Q: I'd like to understand what makes a nanobody better against one particular target, a flavin reductase like domain-containing protein from Pseudomonadota. The two sequences come first, and each chain is numbered sequentially as shown.
Target: MSRELRNALSCFATGVTVITARHDDQDFGLTCSSFNSVSLDPAIVLWSINRTSTSKSPILESGGYTVSVLAVEHSELAMKFCRDSHDERFNGVAIERAPSGRAIIEGAVAWFDCDLNGVIAAGDHDILLGKVTEFSSQQDSAGLVFERSRFGRVGEVA
Starting nanobody: QVQLQESGGGLVQAGGSLRLSCVASGRTSSLINYVWFRQAPGKERKFVAAISDGGTTYAESVKGRFTISRDNAKNTVHLQMNSLKPEDTAVYYCHSFDLSTVRGYWGKGTQVTVSS

Here is the predicted structure of the unmutated complex.
Amino acid sequence: MSRELRNALSCFATGVTVITARHDDQDFGLTCSSFNSVSLDPAIVLWSINRTSTSKSPILESGGYTVSVLAVEHSELAMKFCRDSHDERFNGVAIERAPSGRAIIEGAVAWFDCDLNGVIAAGDHDILLGKVTEFSSQQDSAGLVFERSRFGRVGEVA
Amino acid sequence: QVQLQESGGGLVQAGGSLRLSCVASGRTSSLINYVWFRQAPGKERKFVAAISDGGTTYAESVKGRFTISRDNAKNTVHLQMNSLKPEDTAVYYCHSFDLSTVRGYWGKGTQVTVSS
Repeated sequence: MSRELRNALSCFATGVTVITARHDDQDFGLTCSSFNSVSLDPAIVLWSINRTSTSKSPILESGGYTVSVLAVEHSELAMKFCRDSHDERFNGVAIERAPSGRAIIEGAVAWFDCDLNGVIAAGDHDILLGKVTEFSSQQDSAGLVFERSRFGRVGEVA
Repeated sequence: QVQLQESGGGLVQAGGSLRLSCVASGRTSSLINYVWFRQAPGKERKFVAAISDGGTTYAESVKGRFTISRDNAKNTVHLQMNSLKPEDTAVYYCHSFDLSTVRGYWGKGTQVTVSS
């Protein structure tokens, strides 16, 4: 059953990202936990988006996107970017601008500016391959973790 | 190495149709998808349609009017463009990603011009 599969998949802890795009001078963004690296040389990343997501069109039409890796302090922001309507997601949200002009979540532990390279249909999602053109990271920031449908942080194993 | 060659562009009246082709040659066995992009003068390159083993994806602006398909035996992908509009005017580029080298390959493009 679909619920049982989702529960099993949720046992795999991930980071949390906000994917942003800019189209017709508007910012778009969505929360994503499927972000992963593919290659260092060339620099390629991937993530997947539900084929029915209303965020997909702005990303495809813009030809690129920016990835903000969220910090532990961003748990409420992560919920905002999956539940609010598009025109409300950025209300009250502090952002910086990537070289592409796309939004970066202020305080993100890392960010990646990407050109859209590949679109691969895979069941109910599209896999998006991106070529990283610019990036940055923060050495002292702790990343937000998502596991078993709950937000958390990294702890040391005793 | 992989080479992609587009063809089938030209001048067409609004409401008309064109069929673009992209032929892949060279070491094609590890290509995992084909994507059509288009670029109007002075504009950013924009996604049009993609095809892979998992299916097809279309930009909203072309959905219902354009159809992407491929013939694996000929290493060819097609873009059937119906109900063409002046805003479809652009250079159309074929792109494919090679999984074995982690490289993307671009064709040189084919011009499509839709007159009103």
How does the starting design sit?

A: In the modelled complex, all three of its loops meet the target, with help from the framework. In CDR1, Ile32 rests against target Ile120, while the Asn33 side chain hydrogen-bonds to the backbone of target Val119 and also touches Ile120. Framework Phe47 lies against Leu60 and Val119. In CDR2, Ala50 sits on Val119, Ser52 meets Ile120 and bonds to the backbone of Ala121, Thr56 uses its own backbone to bond Arg51, and Thr57 reaches Arg51 and Asp126. In CDR3, His95 holds Asn117, Phe97 covers Leu129 and Val102 covers Ile44. So the target offers a greasy strand surface beside a charged patch. These structures are computed, and so is every verdict on whether a change raises, lowers or preserves binding; nothing here is measured.

Q: Take Phe97 to Val in CDR3. Phe97 lies against target Leu129. Does this mutation make the binder stickier to the target?

A: Yes, stickier, by prediction, and plainly so. Val97 itself only grazes Leu129, but its neighbours gain: Val102 now reaches Val38, and Arg103 forms a salt bridge with Asp41 and contacts Pro42. A smaller side chain may leave room for those contacts. This mutant becomes the parent.

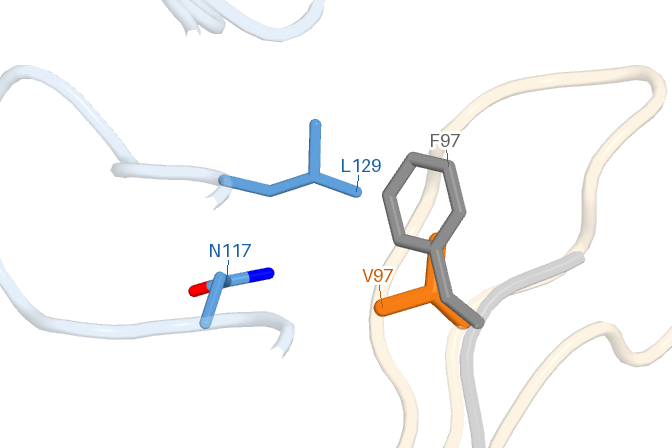
Phe97 to Val, with the old side chain in gray, the new one in orange and target residues Asn117 and Leu129 in blue. Each close-up shows one of several predicted models, with close polar atoms joined by dashes; the text follows the consensus of the predictions, so the two can differ.

Q: Next, Asn33 to Ser in CDR1. Asn33 bonds through its side chain to the backbone of target Val119 and rests on Ile120. For my report I need a short answer: what is the expected effect on binding?

A: Expected to have essentially no effect. Ser33 keeps the bond to the Val119 backbone but gives up the contact with Ile120. Elsewhere, Val97 now meets Asn117, while Thr57 loses its bond to Arg51. Keeping a small polar group that can still hydrogen-bond probably explains the even result. The parent stays as it was.

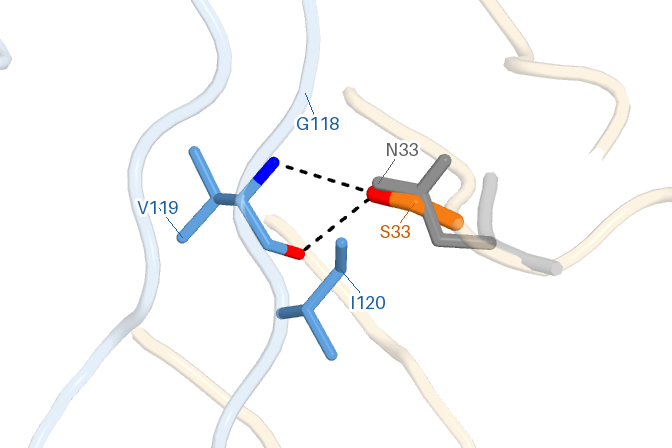
Asn33 to Ser, shown with target residues Gly118, Val119 and Ile120.

Q: Now a double mutant: Ser52 to Asp in CDR2 together with Val97 to Phe in CDR3. Ser52 touches target Ile120 and bonds to the backbone of Ala121; Val97 only brushes Leu129. Explain how the pair changes binding.

A: It is predicted to erode binding, and by a large margin. The model finds no placement it trusts for either new residue, so there are no contacts to interpret. A negative charge beside greasy Ile120 is a plausible problem, but the two mutations came together and this mutant cannot divide the blame. The parent is kept.

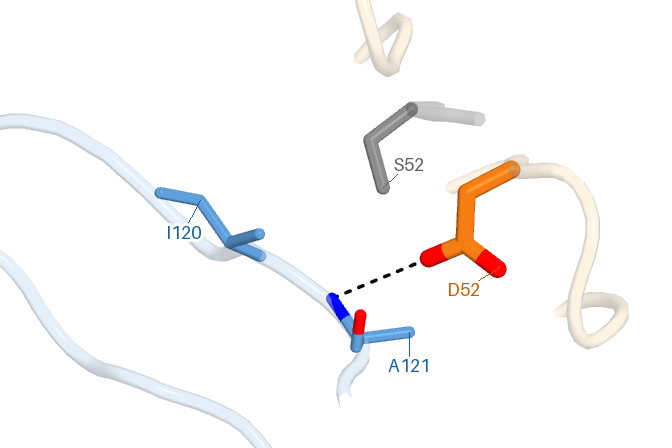
Ser52 to Asp, from the double mutant, shown with target residues Ile120 and Ala121.

Q: True or false: relative to the parent, Ile32 to Val in CDR1 would favor binding? Ile32 makes only light contact with target Ile120 in this parent.

A: False; it is predicted to disfavor binding. Val32 touches Ile120 just as lightly, and the salt bridge between the binder's Arg103 and target Asp41 disappears. Valine is slightly smaller than isoleucine, so a little lost greasy surface may contribute, though the contacts at position 32 hardly differ. The parent is unchanged.

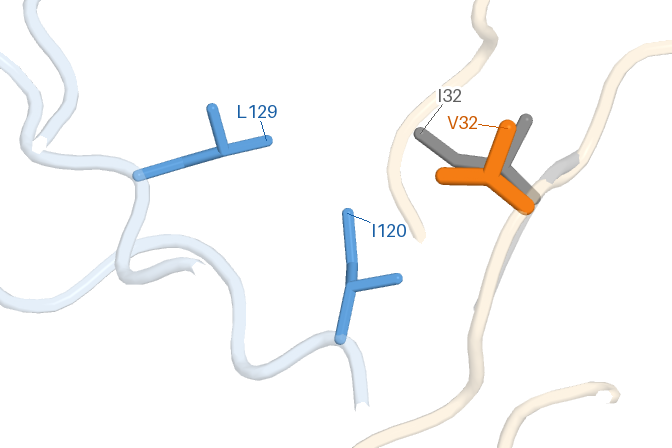
Ile32 to Val, shown with target residues Ile120 and Leu129.

Q: What about His95 to Val in CDR3? His95 rests on target Asn117 and hydrogen-bonds to its backbone. Does the mutation make the binder stickier?

A: No, less sticky, according to the prediction. Val95 keeps only a faint contact with Asn117, and the hydrogen bond is gone. That fits the chemistry: valine's side chain has no polar group to offer a polar partner. The parent carries on without this mutation.

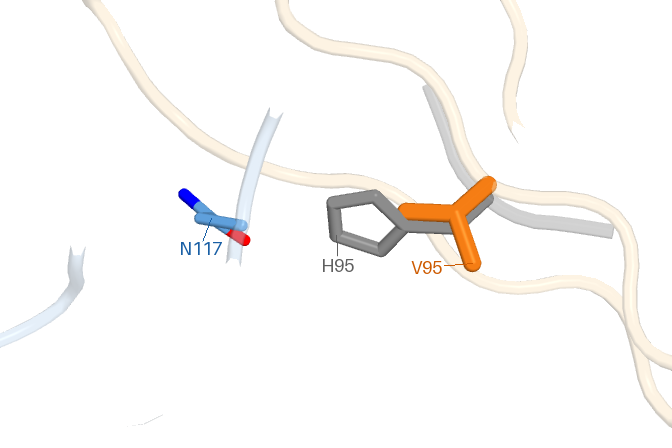
His95 to Val, shown with target residue Asn117.

Q: Gly55 to Asp in CDR2, then. Gly55 has no side chain and comes only slightly near target Ala121. What is the expected effect on binding, in brief?

A: Expected to diminish binding, and strongly. No reliable placement emerges for Asp55, so the contacts cannot say why. The likeliest reading is that this spot tolerates neither the added bulk nor the added charge. The parent remains in place.

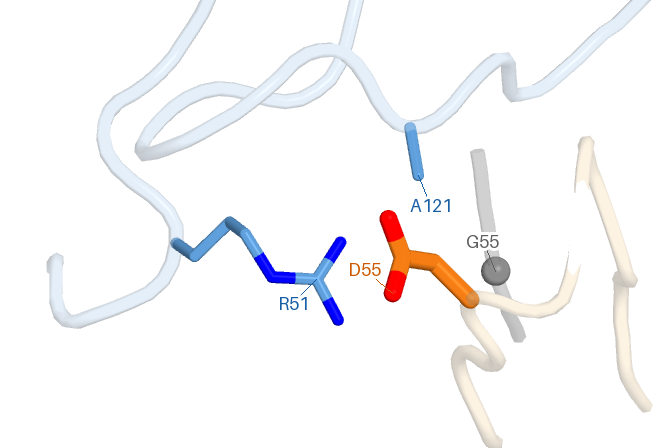
Gly55 to Asp, shown with target residues Arg51 and Ala121.

Q: Ala59 to Phe, also in CDR2. Ala59 is just within reach of target Glu61. How does that change binding?

A: It erodes binding, by prediction. Phe59 does gain contact, lying against Glu61, yet the result is worse. A large greasy ring is a poor partner for a charged side chain, which may be why more contact brings no benefit. The parent keeps Ala59.

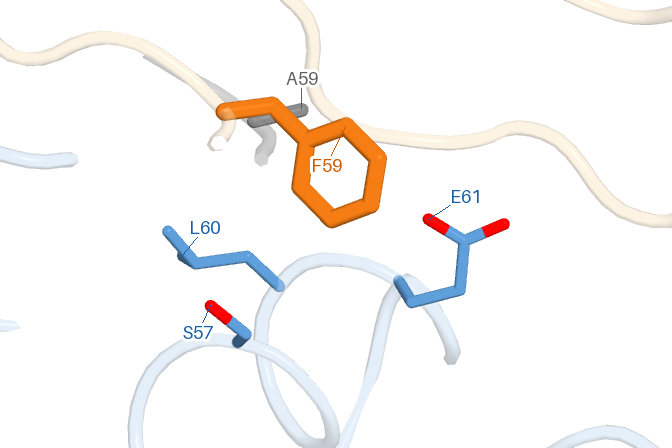
Ala59 to Phe, shown with target residues Ser57, Leu60 and Glu61.

Q: True or false: Val102 to Glu in CDR3 would favor binding relative to the parent? Val102 nestles against target Val38 and Ile44.

A: False; it is predicted to disfavor binding, and heavily. The model gives no dependable position for Glu102. Still, Val102 has greasy neighbours on the target, and a negative charge would probably be costly to bury among them. The parent keeps its valine.

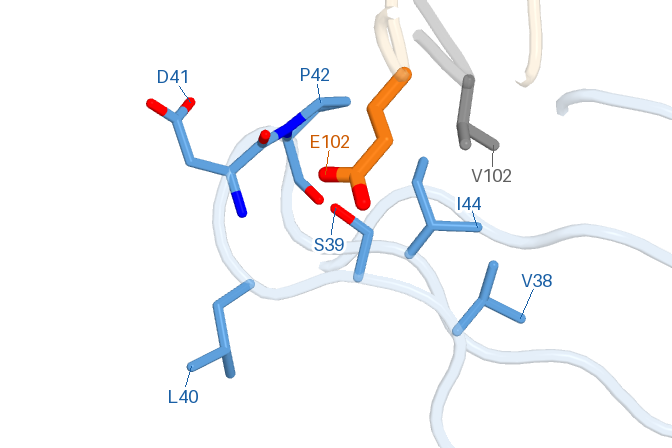
Val102 to Glu, with the mutant laid onto the earlier design's pose, near target residues Val38, Ser39, Leu40, Asp41, Pro42 and Ile44.

Q: Thr56 to Val in CDR2: Thr56 bonds to target Arg51 through its own backbone. Does swapping the side chain make the binder stickier?

A: No, about equally sticky in the prediction. Val56 makes the same backbone bond to Arg51, and Val97 picks up contact with Asn117. Because the bond comes from the backbone, changing the side chain probably matters little here. The parent does not change.

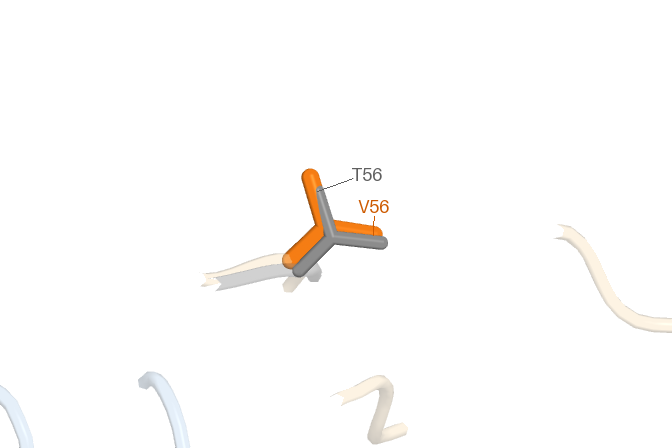
Thr56 to Val, where no target residue is close enough to be drawn.

Q: Another double mutant: Asn33 to Gly in CDR1 with Gly54 to Asp in CDR2. Asn33 bonds to the backbone of target Val119 and touches Ile120; Gly54 comes only lightly against Ala121. What effect on binding is expected?

A: Expected to diminish binding, by a large margin. Neither new residue gets a placement worth trusting. Gly33 has no side chain with which to make the old bond, whereas Ser33 could keep it. Asp54 adds bulk and charge where there was none. Either could be responsible, and nothing here separates them. The parent stands.

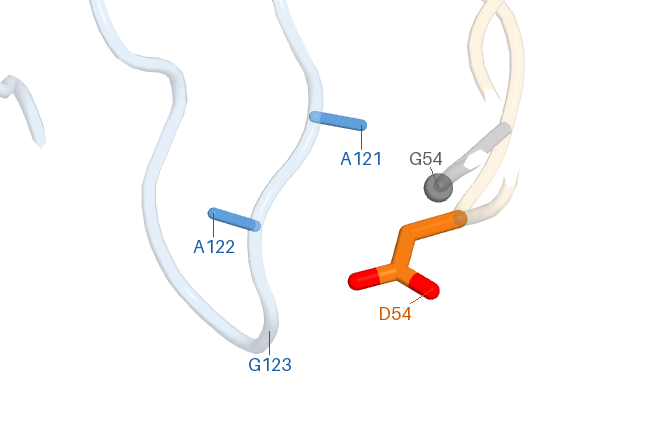
Gly54 to Asp, from the double mutant, shown with target residues Ala121, Ala122 and Gly123.

Q: Back to position 97, with Val97 to Trp. Val97 only skims target Leu129. How does the mutation change binding?

A: It is predicted to erode binding. Trp97 makes fuller contact, with both Ile44 and Leu129, but Val102 lets go of Val38 and Arg103 loses its salt bridge with Asp41. The very large ring may be crowding its neighbours in the loop. The parent retains Val97.

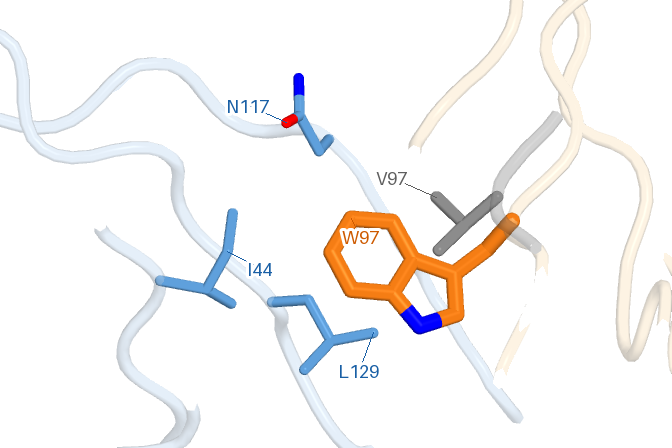
Val97 to Trp, shown with target residues Ile44, Asn117 and Leu129.

Q: True or false: Thr57 to Arg in CDR2 would favor binding relative to the parent? Thr57 hydrogen-bonds to target Arg51 and Asp126 and touches Val119.

A: False; the prediction is that it would disfavor binding. Arg57 wins a salt bridge with Asp126 and lies across Arg51, Val119 and Ala121, but it also brings a positive charge close to Arg51 and Lys56. That repulsion probably offsets the salt bridge. The backbone bond from Thr56 to Arg51 is lost too. The parent keeps Thr57.

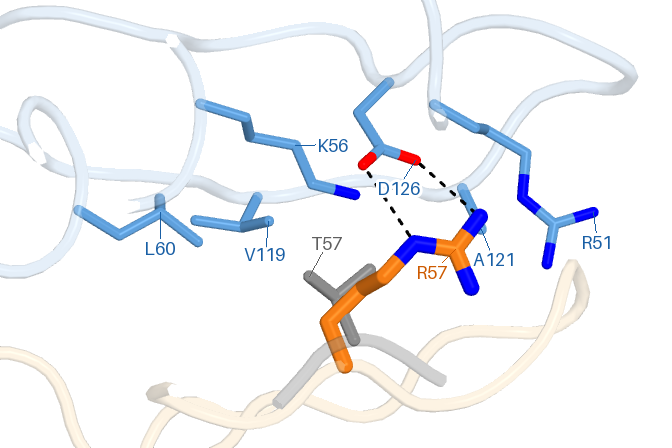
Thr57 to Arg, shown with target residues Arg51, Lys56, Leu60, Val119, Ala121 and Asp126.

Q: Asn33 to Ser again, this time joined by Thr56 to Asp. Asn33 bonds to the backbone of target Val119 and touches Ile120, and Thr56 bonds to Arg51 through its backbone. Is this double mutant stickier?

A: Yes, stickier, by prediction, and plainly. Both hydrogen bonds survive. Thr57 trades its bond to Arg51 for one to Lys56, and Ala59 settles on Glu61, while Phe47 loses contact with Leu116 and Val119. Ser33 alone was about neutral, so Asp56, or the combination, is the likelier source of the gain. A negative charge should suit a patch holding Arg51 and Lys56, though no salt bridge appears. The new parent carries Ser33, Asp56 and Val97.

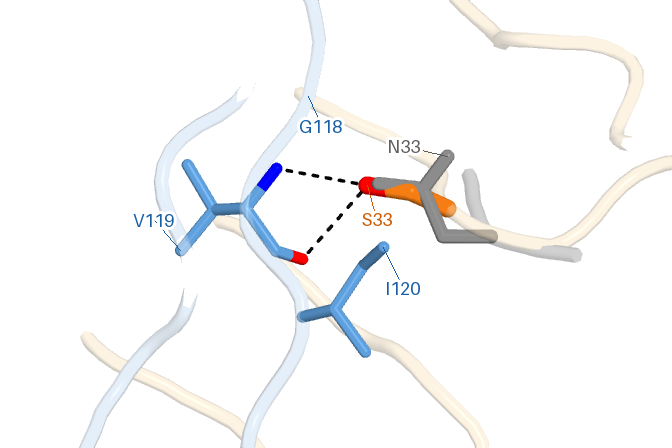
Asn33 to Ser, from the double mutant, shown with target residues Gly118, Val119 and Ile120.

Q: On that parent, Ser52 to Phe in CDR2. Ser52 touches target Ile120 and bonds to the backbone of Ala121. What is the expected effect on binding?

A: Expected to diminish binding, severely. The model cannot place Phe52 with any assurance. Phenylalanine is much larger than serine and cannot supply its side-chain hydrogen bond, so size, lost polarity or both may be at fault. The parent keeps Ser52.

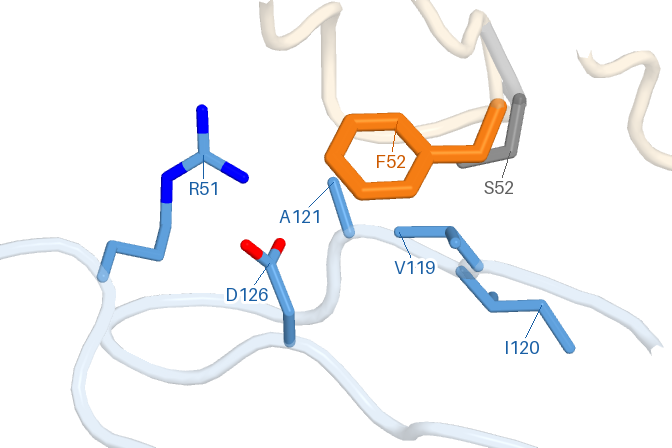
Ser52 to Phe, with the mutant laid onto the earlier design's pose, near target residues Arg51, Val119, Ile120, Ala121 and Asp126.

Q: Ala50 to Arg, at the start of CDR2. Ala50 sits against target Val119. What happens to binding?

A: It is predicted to erode badly. Arg50 has no trustworthy placement, so the contacts are silent. A long, charged side chain in place of a small greasy one facing Val119 is the probable trouble. The parent is untouched.

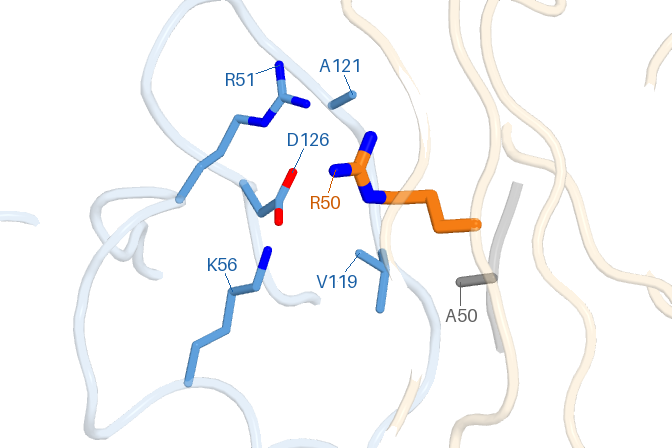
Ala50 to Arg, shown with target residues Arg51, Lys56, Val119, Ala121 and Asp126.

Q: True or false: Ala59 to Tyr would favor binding relative to the parent? Ala59 now rests on target Glu61.

A: False; it is predicted to disfavor binding strongly. Tyr59 holds no lasting contact with the target. His95 does bond to the Asn117 backbone, but Thr57 loses Lys56, and the backbone bond from the binder's Glu60 to target Glu61 breaks. The bulky ring probably does not fit where alanine does. The parent holds.

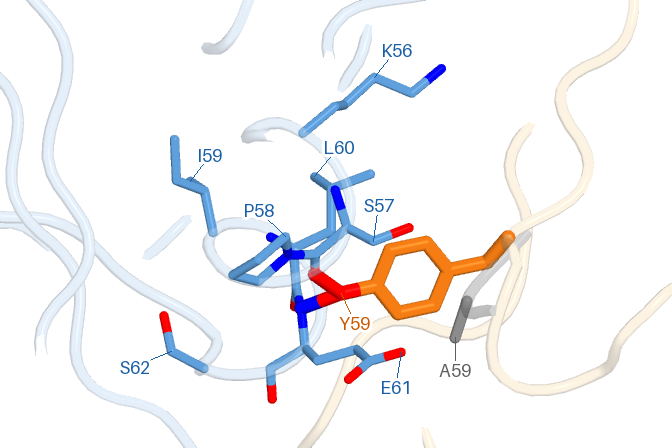
Ala59 to Tyr, shown with target residues Lys56, Ser57, Pro58, Ile59, Leu60, Glu61 and Ser62.

Q: Now Val97 to Phe on its own, on the current parent. Val97 lies against target Leu129. Does it make the binder stickier?

A: Yes, stickier, by prediction, again plainly. Phe97 covers both Asn117 and Leu129, although Arg103 gives up its salt bridge with Asp41. The broader greasy surface may be worth more than that bridge here. Yet the opposite swap helped on the starting design, and the contacts do not explain the reversal; positions 33 and 56 have changed in between. This mutant becomes the parent.

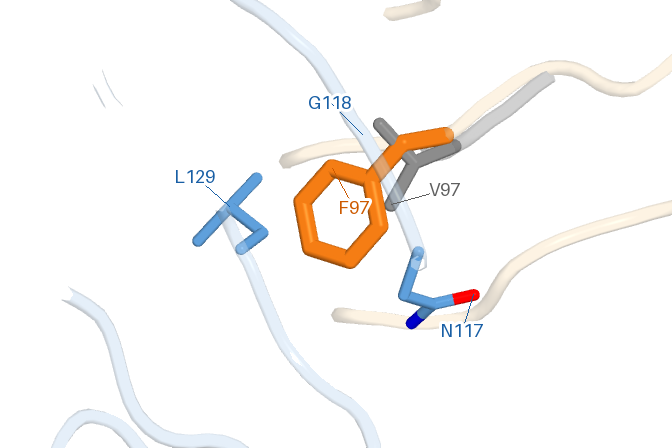
Val97 to Phe, shown with target residues Asn117, Gly118 and Leu129.

Q: So which design is best overall?

A: This last one, predicted to be far better than the start. With Phe97 restored, it differs from the starting design only by Ser33 and Asp56. Its modelled interface earns moderate confidence, and whether it really binds is unknown.
Final nanobody: QVQLQESGGGLVQAGGSLRLSCVASGRTSSLISYVWFRQAPGKERKFVAAISDGGDTYAESVKGRFTISRDNAKNTVHLQMNSLKPEDTAVYYCHSFDLSTVRGYWGKGTQVTVSS

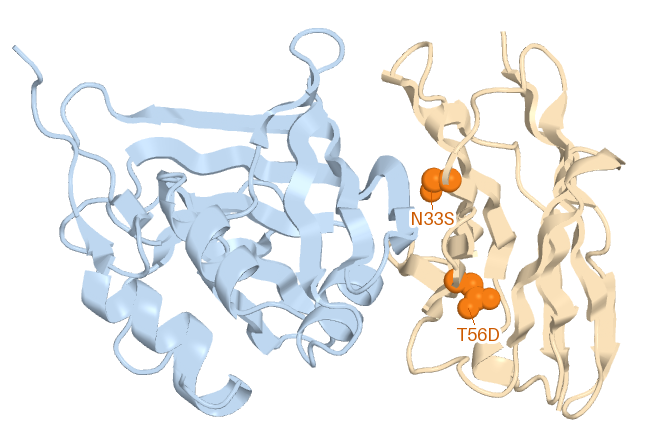
The whole final complex, with the target in pale blue, the binder in pale orange and the side chains that differ from the start as orange spheres.

Q: What, then, does this target want from a binder?

A: The predictions favor small residues in CDR2 where it meets the strand: Ala50 against Val119, and Ser52 beside Ile120 and the Ala121 backbone. Arginine at 50 and phenylalanine at 52 both fare far worse; aspartate at 52 was tried only in a pair. Gly55 is best left alone, and Gly54 probably too, though that evidence comes from a double mutant. Position 59 wants alanine, not a large ring.

Near Arg51 and Lys56, the predictions speak against another positive charge at 57, where threonine does better. Position 56 accepts threonine or valine equally, and aspartate appears in the best design, though its benefit was never tested apart from Ser33. Position 33 suits a small polar side chain that can reach the Val119 backbone.

Elsewhere, keep Ile32 for Ile120, His95 for polar Asn117, and a greasy residue such as Val102 near Ile44, never a negative charge. At 97, facing Leu129, a greasy side chain works, but whether valine or phenylalanine is better depends on the rest of the design, and tryptophan looks too large. The broader lesson is that more contact is not always better: Phe59, Trp97 and Arg57 all gained contacts and were still predicted to bind less well.